Scientist: What is the target, and where does the binder sit?

Colleague: It is an acyltransferase from Actinomycetes. A 72-residue minibinder pairs its fourth strand with a strand near the target's N-terminus and lays its first helix against neighbouring strand and loop residues.

Scientist: Here is the target sequence: MGAFTVIDGSGGLEIGRGCDISSGVQIYTHSSARRCVSARAYDQVDREPVVIGDHVFIGAGAIVNMGVTIGDHSVIASGAVVTSDVPAYSIVAGVPGRVIGTVDLSTPEDPEFRSVRGA

And the starting binder: SNYVVQIDPDGPGRATIRVRDADDLDRDVARALVNYDPATGDLLVEADAEGDLSSELLRLILRAAKEFAAQQ

This is the structural model for those sequences.
């Protein structure tokens, strides 16, 4: 059995045109973490949607937390854990995910991935 | 591209989804397992494709999963 892409649709998922999602990606739209850690003093399961824009690439094994918006033309590197919104034309990597670069489409037939300094 | 989407229920709140090329019905281009809990509204979809899971394939799978859930 290969690595499936896991989609938690409980809180809602929107995905734009032209995206590619690699194997082993996990997208969550609910969490019982607050209910658990409060010993049910907070007795609700949180549900927040994930919104993925147009032309987003999500690399193998990446995890997207609930409530995240990923902007158009962005790259989520393999194994990244995305815990906050990703601006359009961004490259995100690591755990927790951080913007490490940008996608330059000024010449669309020759796209460039540009590193941010100090990333 | 033309796809045929088939939903096969496999127990309470459970189904499999097959996405097949309309020009080659013996070939699954994507598959998914669906688990839906009507008591909580939790919907979990586990999908796989021949290559990367494209937006088109994912939207077809999610539409089918939501239709199945609505019938539970």
């Amino acid at each position: 059995m290969g690595a499936f892409t896991v989609i938690d649709g409980s809180g809602g998922l929107e995905i734009g045109r032209g995206c590619d999602i690699s194997s082993g990606v996990q997208i969550y739209t609910h969490s019982s973490a607050r209910r658990c850690v409060s010993a049910r003093a907070y007795d609700q399961v949180d549900r927040e949607p994930v919104v993925i824009g147009d032309h987003v690439f999500i690399g193998a094994g990446a995890i997207v937390n609930m409530g995240v918006t990923i902007g158009d033309h962005s790259v989520i590197a393999s194994g990244a854990v995305v815990t906050s919104d990703v601006p359009a034309y961004s490259i995100v990597a690591g755990v927790p995910g951080r913007v490490i670069g940008t996608v330059d489409l000024s010449t669309p037939e020759d796209p460039e991935f540009r590193s941010v300094r100090g990333a | 591209s033309n796809y045929v989407v088939q939903i096969d229920p496999d127990g309470p709140g459970r189904a499999t989804i097959r996405v097949r090329d309309a020009d080659d019905l013996d070939r699954d281009v994507a598959r998914a397992l669906v688990n839906y809990d009507p008591a909580t509204g939790d919907l979990l979809v586990e999908a796989d494709a021949e290559g990367d899971l494209s937006s088109e394939l994912l939207r077809l799978i999610l539409r089918a999963a939501k239709e199945f859930a609505a019938q539970q």

How are edits judged?

Colleague: Each trial is compared with the reference, the best design so far. Every structure is modelled, and every binding outcome is a prediction drawn from that model, not a measurement.

Scientist: The first trial is E46A, on the binder's fourth strand, where the glutamate rests against target F4. What happens?

Colleague: Computed binding goes down. Alanine still touches F4, but binder L53 loses its contact with target T5. A methyl group probably covers the aromatic ring less well than a longer side chain.

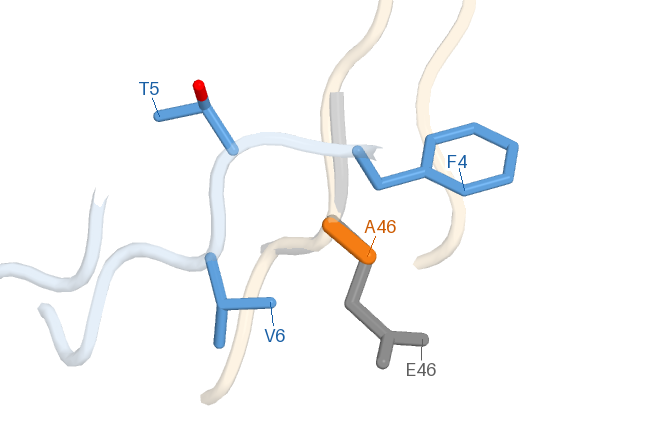
E46A beside target F4, T5 and V6, with the old side chain gray, the new one orange and target residues blue. Dashes in these pictures mark polar contacts in a single prediction; a bond that most other predictions lack is treated as absent in the text.

Scientist: What about L44E, D48E and L62I together? On the strand, L44 touches target V6 and D48 target F4, while helix residue L62 meets target L13.

Colleague: The modelled interaction gets weaker. E44 shifts to target T5 and I7, E48 only grazes target M1 and G2, and I62 has no stable partner. Lost hydrophobic packing is plausible, though no single edit can be blamed.

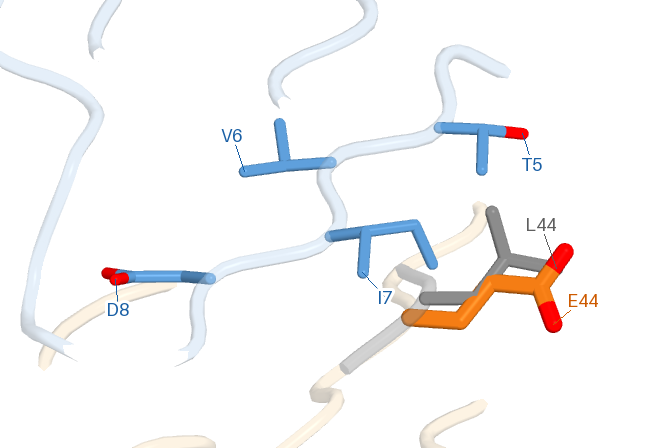
L44E with target T5, V6, I7 and D8.

Scientist: Binder strand residue A47 makes a backbone hydrogen bond with target T5. How does A47W fare?

Colleague: The predicted effect is strongly negative. The binder has no reliable placement, so contacts cannot be read. The indole may be too bulky to let the strands pair.

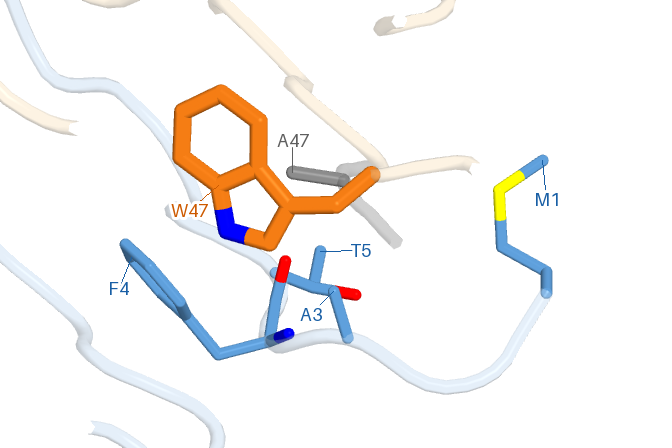
A47W with target M1, A3, F4 and T5.

Scientist: And A47V, at that same pairing with target T5?

Colleague: It is expected to enhance affinity, and it becomes the reference. The backbone bond stays and no new contact explains the gain. Valine's preference for strands, or its modest extra bulk, may help.

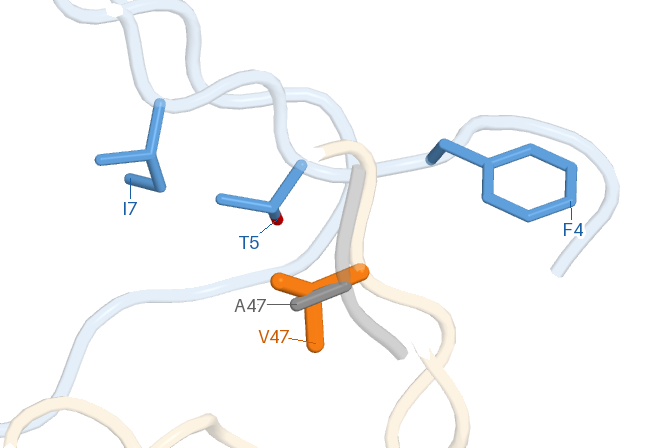
A47V with target F4, T5 and I7.

Scientist: Take E46L, S55A and R59Y. What do the old residues do, and what follows?

Colleague: Binder E46 now just brushes target F4, T5 and V6. In the helix, S55 hydrogen-bonds to the backbone of target G16 and C19 and leans on R17, while R59 bonds to the backbone of target I15 and G16. With these edits, computed binding goes down sharply, and the pose becomes uncertain. Losing the helix's polar anchors is a likely cause, but the edits are not separated.

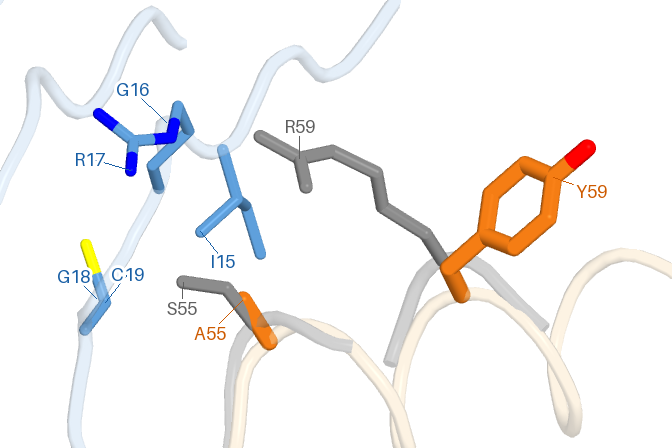
S55A and R59Y with target I15 through C19.

Scientist: What does S55R do alone, replacing the serine bonded to target G16 and C19?

Colleague: The modelled interaction gets much weaker, with no dependable docking. Serine's small hydroxyl can reach the backbone at close quarters, where arginine probably cannot fit.

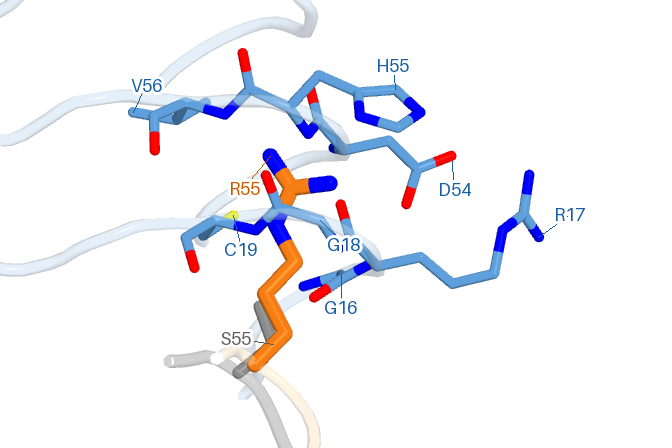
S55R laid onto the earlier design's pose, with target G16 through C19 and D54 through V56.

Scientist: Consider L44V, L53I and S55G. Besides the serine's bonds, these involve L44 against target V6 and D8, and loop residue L53, which touches target I21 and pairs with its backbone.

Colleague: That set is expected to reduce affinity greatly. V44 hardly reaches the target, while I53 keeps the backbone bond and touches target T5. G55 retains only the main-chain bond to target C19. The missing hydroxyl and glycine's flexibility in a helix could both matter, as could looser packing at binder position 44.

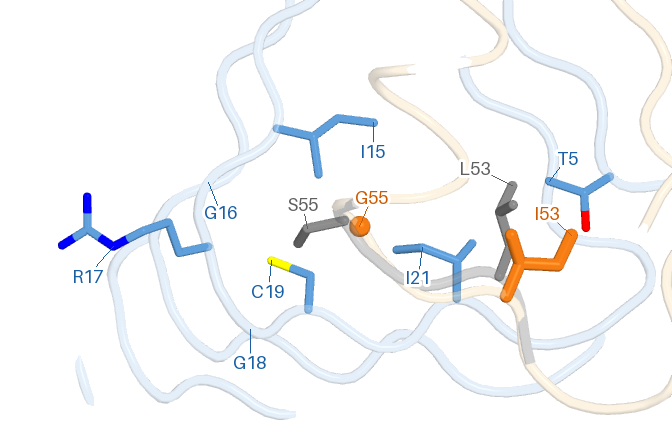
S55G and L53I with target T5, I15 through C19, and I21.

Scientist: Binder L43, on the strand, lies against target G9, and its backbone bonds to G9 and S10. What comes of L43N?

Colleague: The predicted effect is negative. Both hydrogen bonds survive, but the packing against G9 goes, as does binder L62's contact with target L13. Leucine's nonpolar side chain seems to add something beyond backbone pairing.

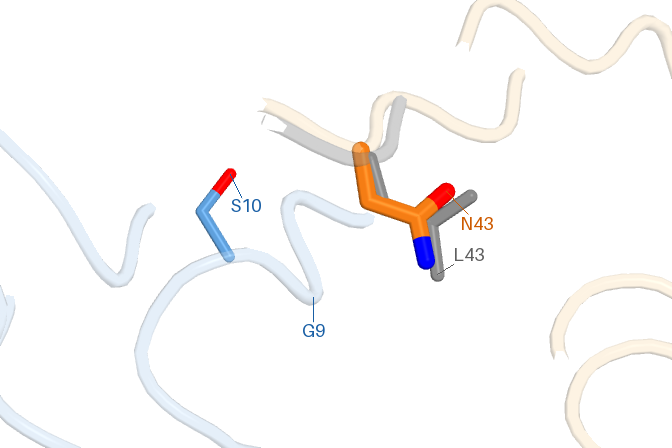
L43N with target G9 and S10.

Scientist: Binder loop residue D52 touches target I21 and S22 and sits near the like charge of target D20. What about D52S?

Colleague: Computed binding is about the same, so the reference stays. Serine only skims those residues. Relief from repulsion may offset lost contact, or the position may simply contribute little.

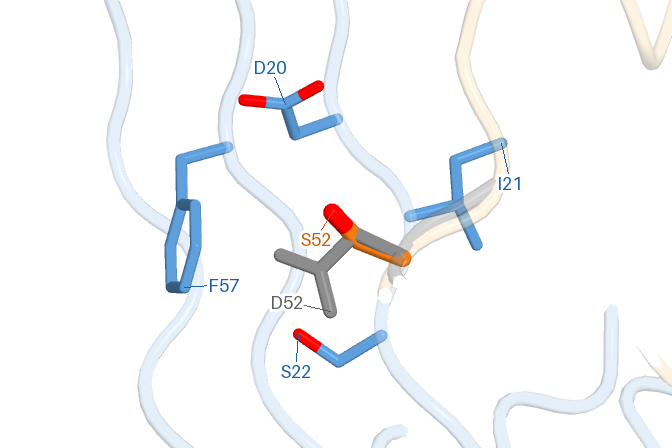
D52S with target D20, I21, S22 and F57.

Scientist: Next come L43T, S55Q and L58V. L43 pairs with target G9, S55 bonds to target G16 and C19, and helix residue L58 nestles against target I7 and I15.

Colleague: The modelled interaction gets far weaker, and no trustworthy arrangement emerges. Glutamine may be too long for the serine's place, although shortening the two leucines could contribute too.

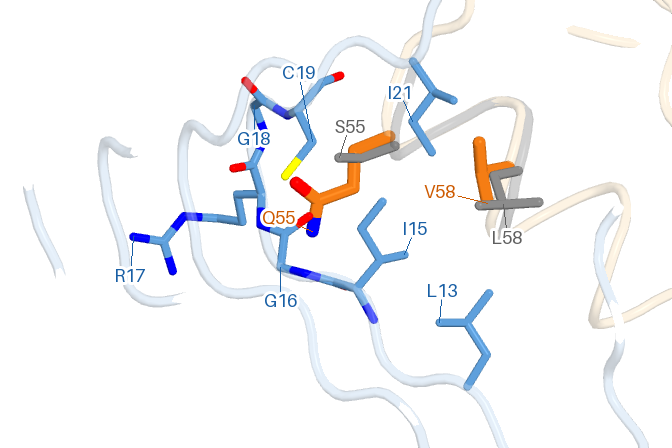
S55Q and L58V laid onto the earlier design's pose, with target L13, I15 through C19, and I21.

Scientist: Back at the binder valine paired with target T5, what does V47H do?

Colleague: Computed binding goes down a long way. The backbone bond persists. Binder G51 and D52 gain hydrogen bonds to target S23 and S22, while binder L43 and D52 lose packing against target G9 and I21. Together with the tryptophan result, this suggests that the position accommodates a compact side chain better than a ring.

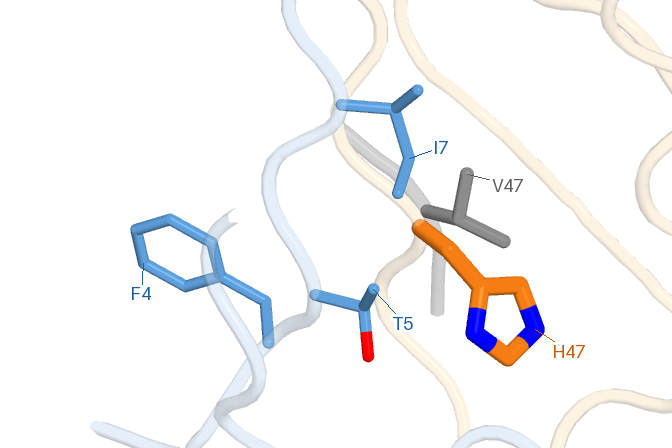
V47H with target F4, T5 and I7.

Scientist: And L58Y, where the helix leucine contacts target I7 and I15?

Colleague: It is expected to reduce affinity substantially. Tyrosine hydrogen-bonds to target T5 and touches T5, I7 and I21, but leaves I15. Binder L53 and S55 also lose packing against target I21 and R17. The larger ring probably unsettles the helix's fit, at a cost the new bond does not repay.

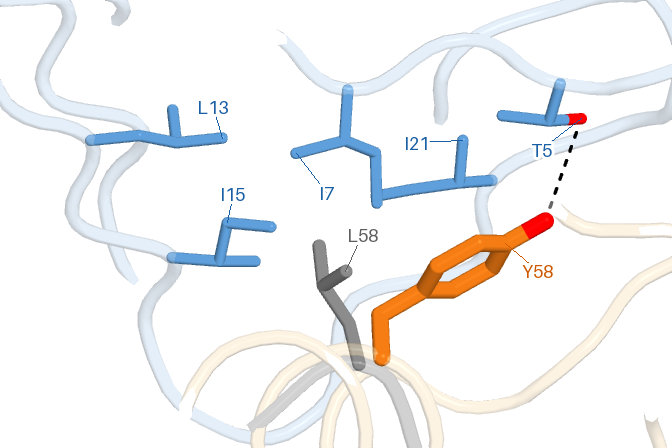
L58Y with target T5, I7, L13, I15 and I21.

Scientist: Binder strand residue V45 shares a backbone hydrogen bond with target I7. How does V45L compare?

Colleague: The modelled interaction gets stronger, and V45L joins A47V in the reference. Leucine keeps the bond and also packs against I7, so its longer reach probably improves the hydrophobic fit. Elsewhere, binder D42 gains contact with target S10, and binder T40 loses its bond to target R47.

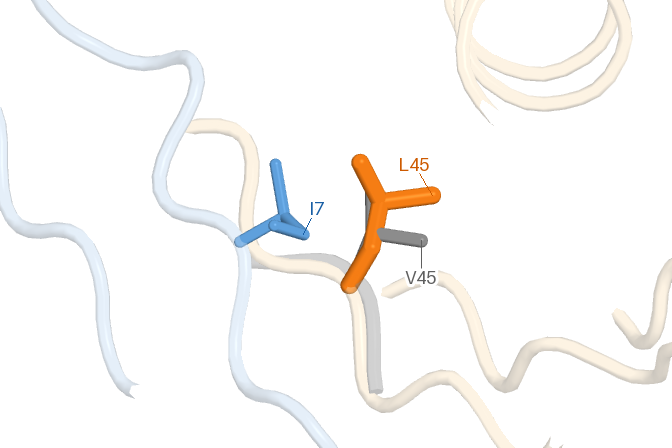
V45L with target I7.

Scientist: D48R reverses the charge of the strand residue lying against target F4. What is the result?

Colleague: The predicted effect is roughly neutral, and the edit is not kept. Arginine still lies against F4, suggesting that this contact depends little on the sign of the charge. Binder E46 regains contact with F4, and binder T40 its bond to target R47.

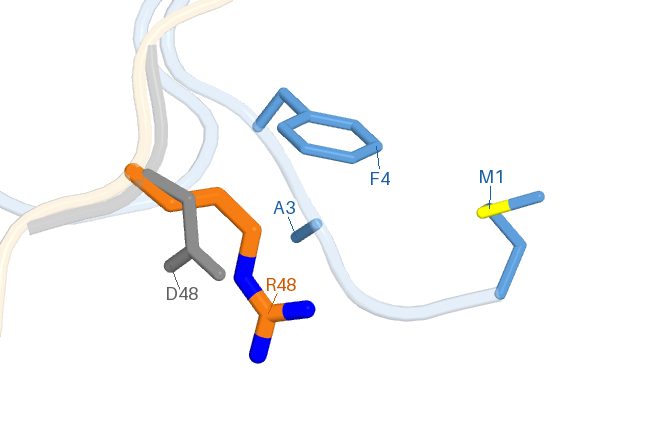
D48R with target M1, A3 and F4.

Scientist: What about S54T, at a binder loop serine that only grazes target C19 and D20?

Colleague: Computed binding is essentially unchanged, and the reference stands. Threonine is just as peripheral, which may explain the tolerance. The same binder T40 and E46 contacts return, while binder R59 loses its bond to target G16.

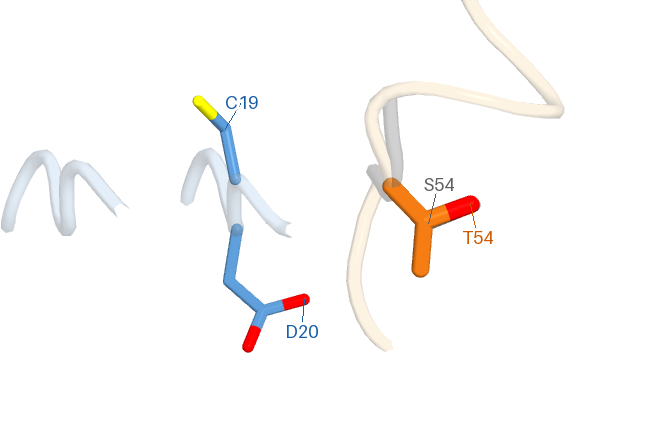
S54T with target C19 and D20.

Scientist: Now L44R, L53E and R59N. L44 covers target V6 and D8, L53 pairs with target I21, and R59 bonds to target I15 and G16.

Colleague: Here the predicted effect is large and negative. R44 makes only glancing contact, E53 loses the backbone pairing and brushes target C19 and D20, and N59 keeps only the bond to I15. Several supports seem to loosen together, and glutamate near D20 may add repulsion.

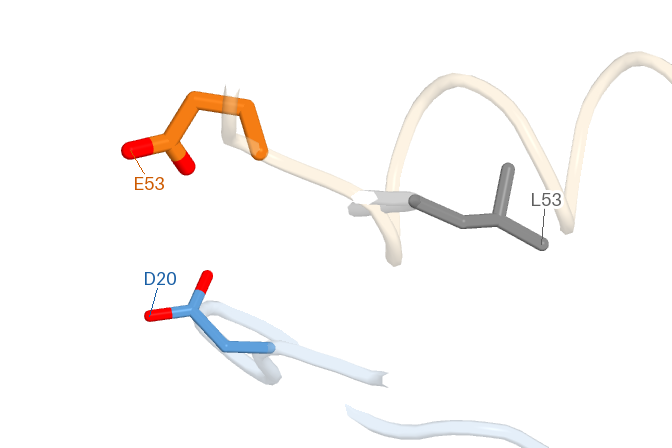
L53E with target D20, the old binder laid onto the new pose.

Scientist: How about L44I, E46L and D48R, all on the strand? L44 touches target V6 and D8, E46 scarcely reaches target F4 and T5, and D48 meets F4.

Colleague: Computed binding goes up, and all three enter the reference. I44 keeps the D8 contact, L46 covers target F4 and V6, and R48 touches target M1 and F4. Leucine on that nonpolar patch is an appealing explanation, since D48R alone changes little, but neither E46L nor L44I is isolated. E46L's earlier appearance came with helix edits that may have masked any benefit.

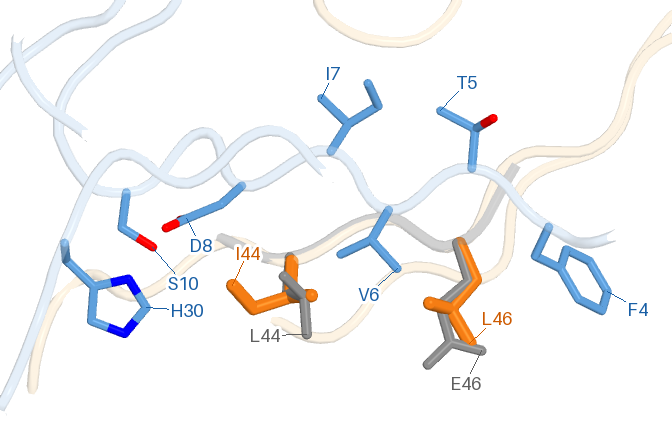
L44I and E46L with target F4 through D8, S10 and H30.

Scientist: In this reference, binder loop residue T40 has a backbone hydrogen bond to target R47. What does T40D do?

Colleague: The modelled interaction holds about steady, so threonine stays. Aspartate makes the same bond, which presumably needs no particular side chain.

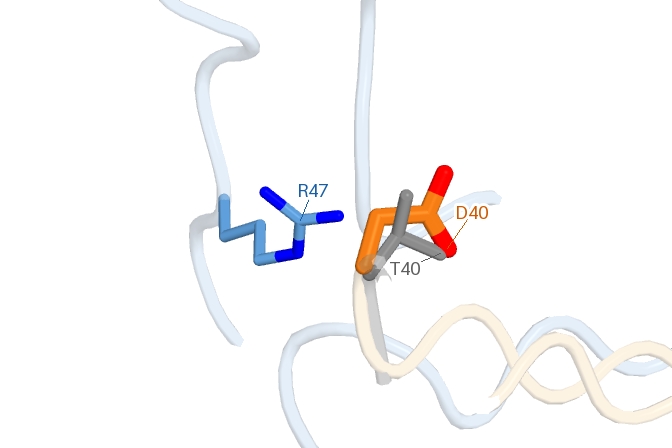
T40D with target R47.

Scientist: And R31V, T40D and D42I together? R31, on the binder's third strand, has no lasting target contact, and T40 bonds to target R47. D42, on the fourth strand, forms a salt bridge with that arginine and touches target S10 and H30.

Colleague: The combination is expected to reduce affinity. V31 remains out of contact, and I42 keeps only H30. D40 retains its bond, adds a salt bridge to target R35 and touches target V45. Binder R48 gains a bond to target G2, while binder L46 leaves target V6. Losing the D42 salt bridge may outweigh the gains, though an effect of R31V cannot be excluded.

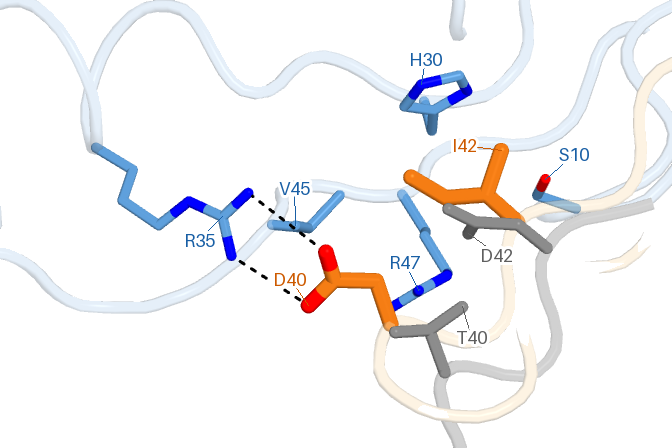
D42I and T40D with target S10, H30, R35, V45 and R47.

Scientist: Which design is best overall?

Colleague: The one carrying L44I, V45L, E46L, A47V and D48R. Its modelled interaction is far stronger than the starting design's, and its interface is predicted with confidence.

Its sequence is: SNYVVQIDPDGPGRATIRVRDADDLDRDVARALVNYDPATGDLILLVRAEGDLSSELLRLILRAAKEFAAQQ

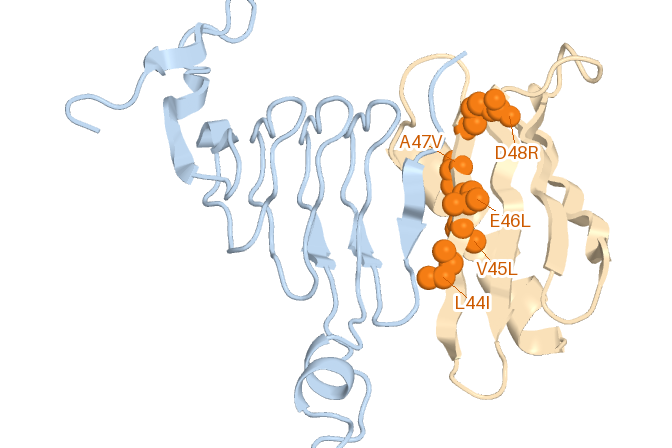
The final complex, with the target pale blue, the binder pale orange and side chains that differ from the start as orange spheres.

Scientist: So what does this target want from a binder?

Colleague: The predictions favor a strand whose positions 43, 45 and 47 pair with the backbone of target G9, I7 and T5. Their side chains do best when nonpolar and suitably sized: leucine at 43 and 45, compact valine at 47. Isoleucine at 44, leucine at 46 and arginine at 48 are favored as a group, covering target M1, F4, V6 and D8. Aspartate at binder position 42 seems worth keeping for target R47.

Beyond the strand, they favor binder L53 paired with target I21, and leucines at 58 and 62 against target I7, I15 and L13. Binder S55 and R59 supply hydrogen bonds to the target's loop backbone. Every variant replacing S55 fares far worse, though only arginine is tried alone, and the evidence for binder positions 42, 53, 59 and 62 comes entirely from combined edits.

The single edits at binder positions 40, 48, 52 and 54 make little predicted difference. What the predictions argue against is a ring at 47 or 58, asparagine at 43, alanine at 46 and probably a charge at 44, along with trading a snug fit for an extra hydrogen bond.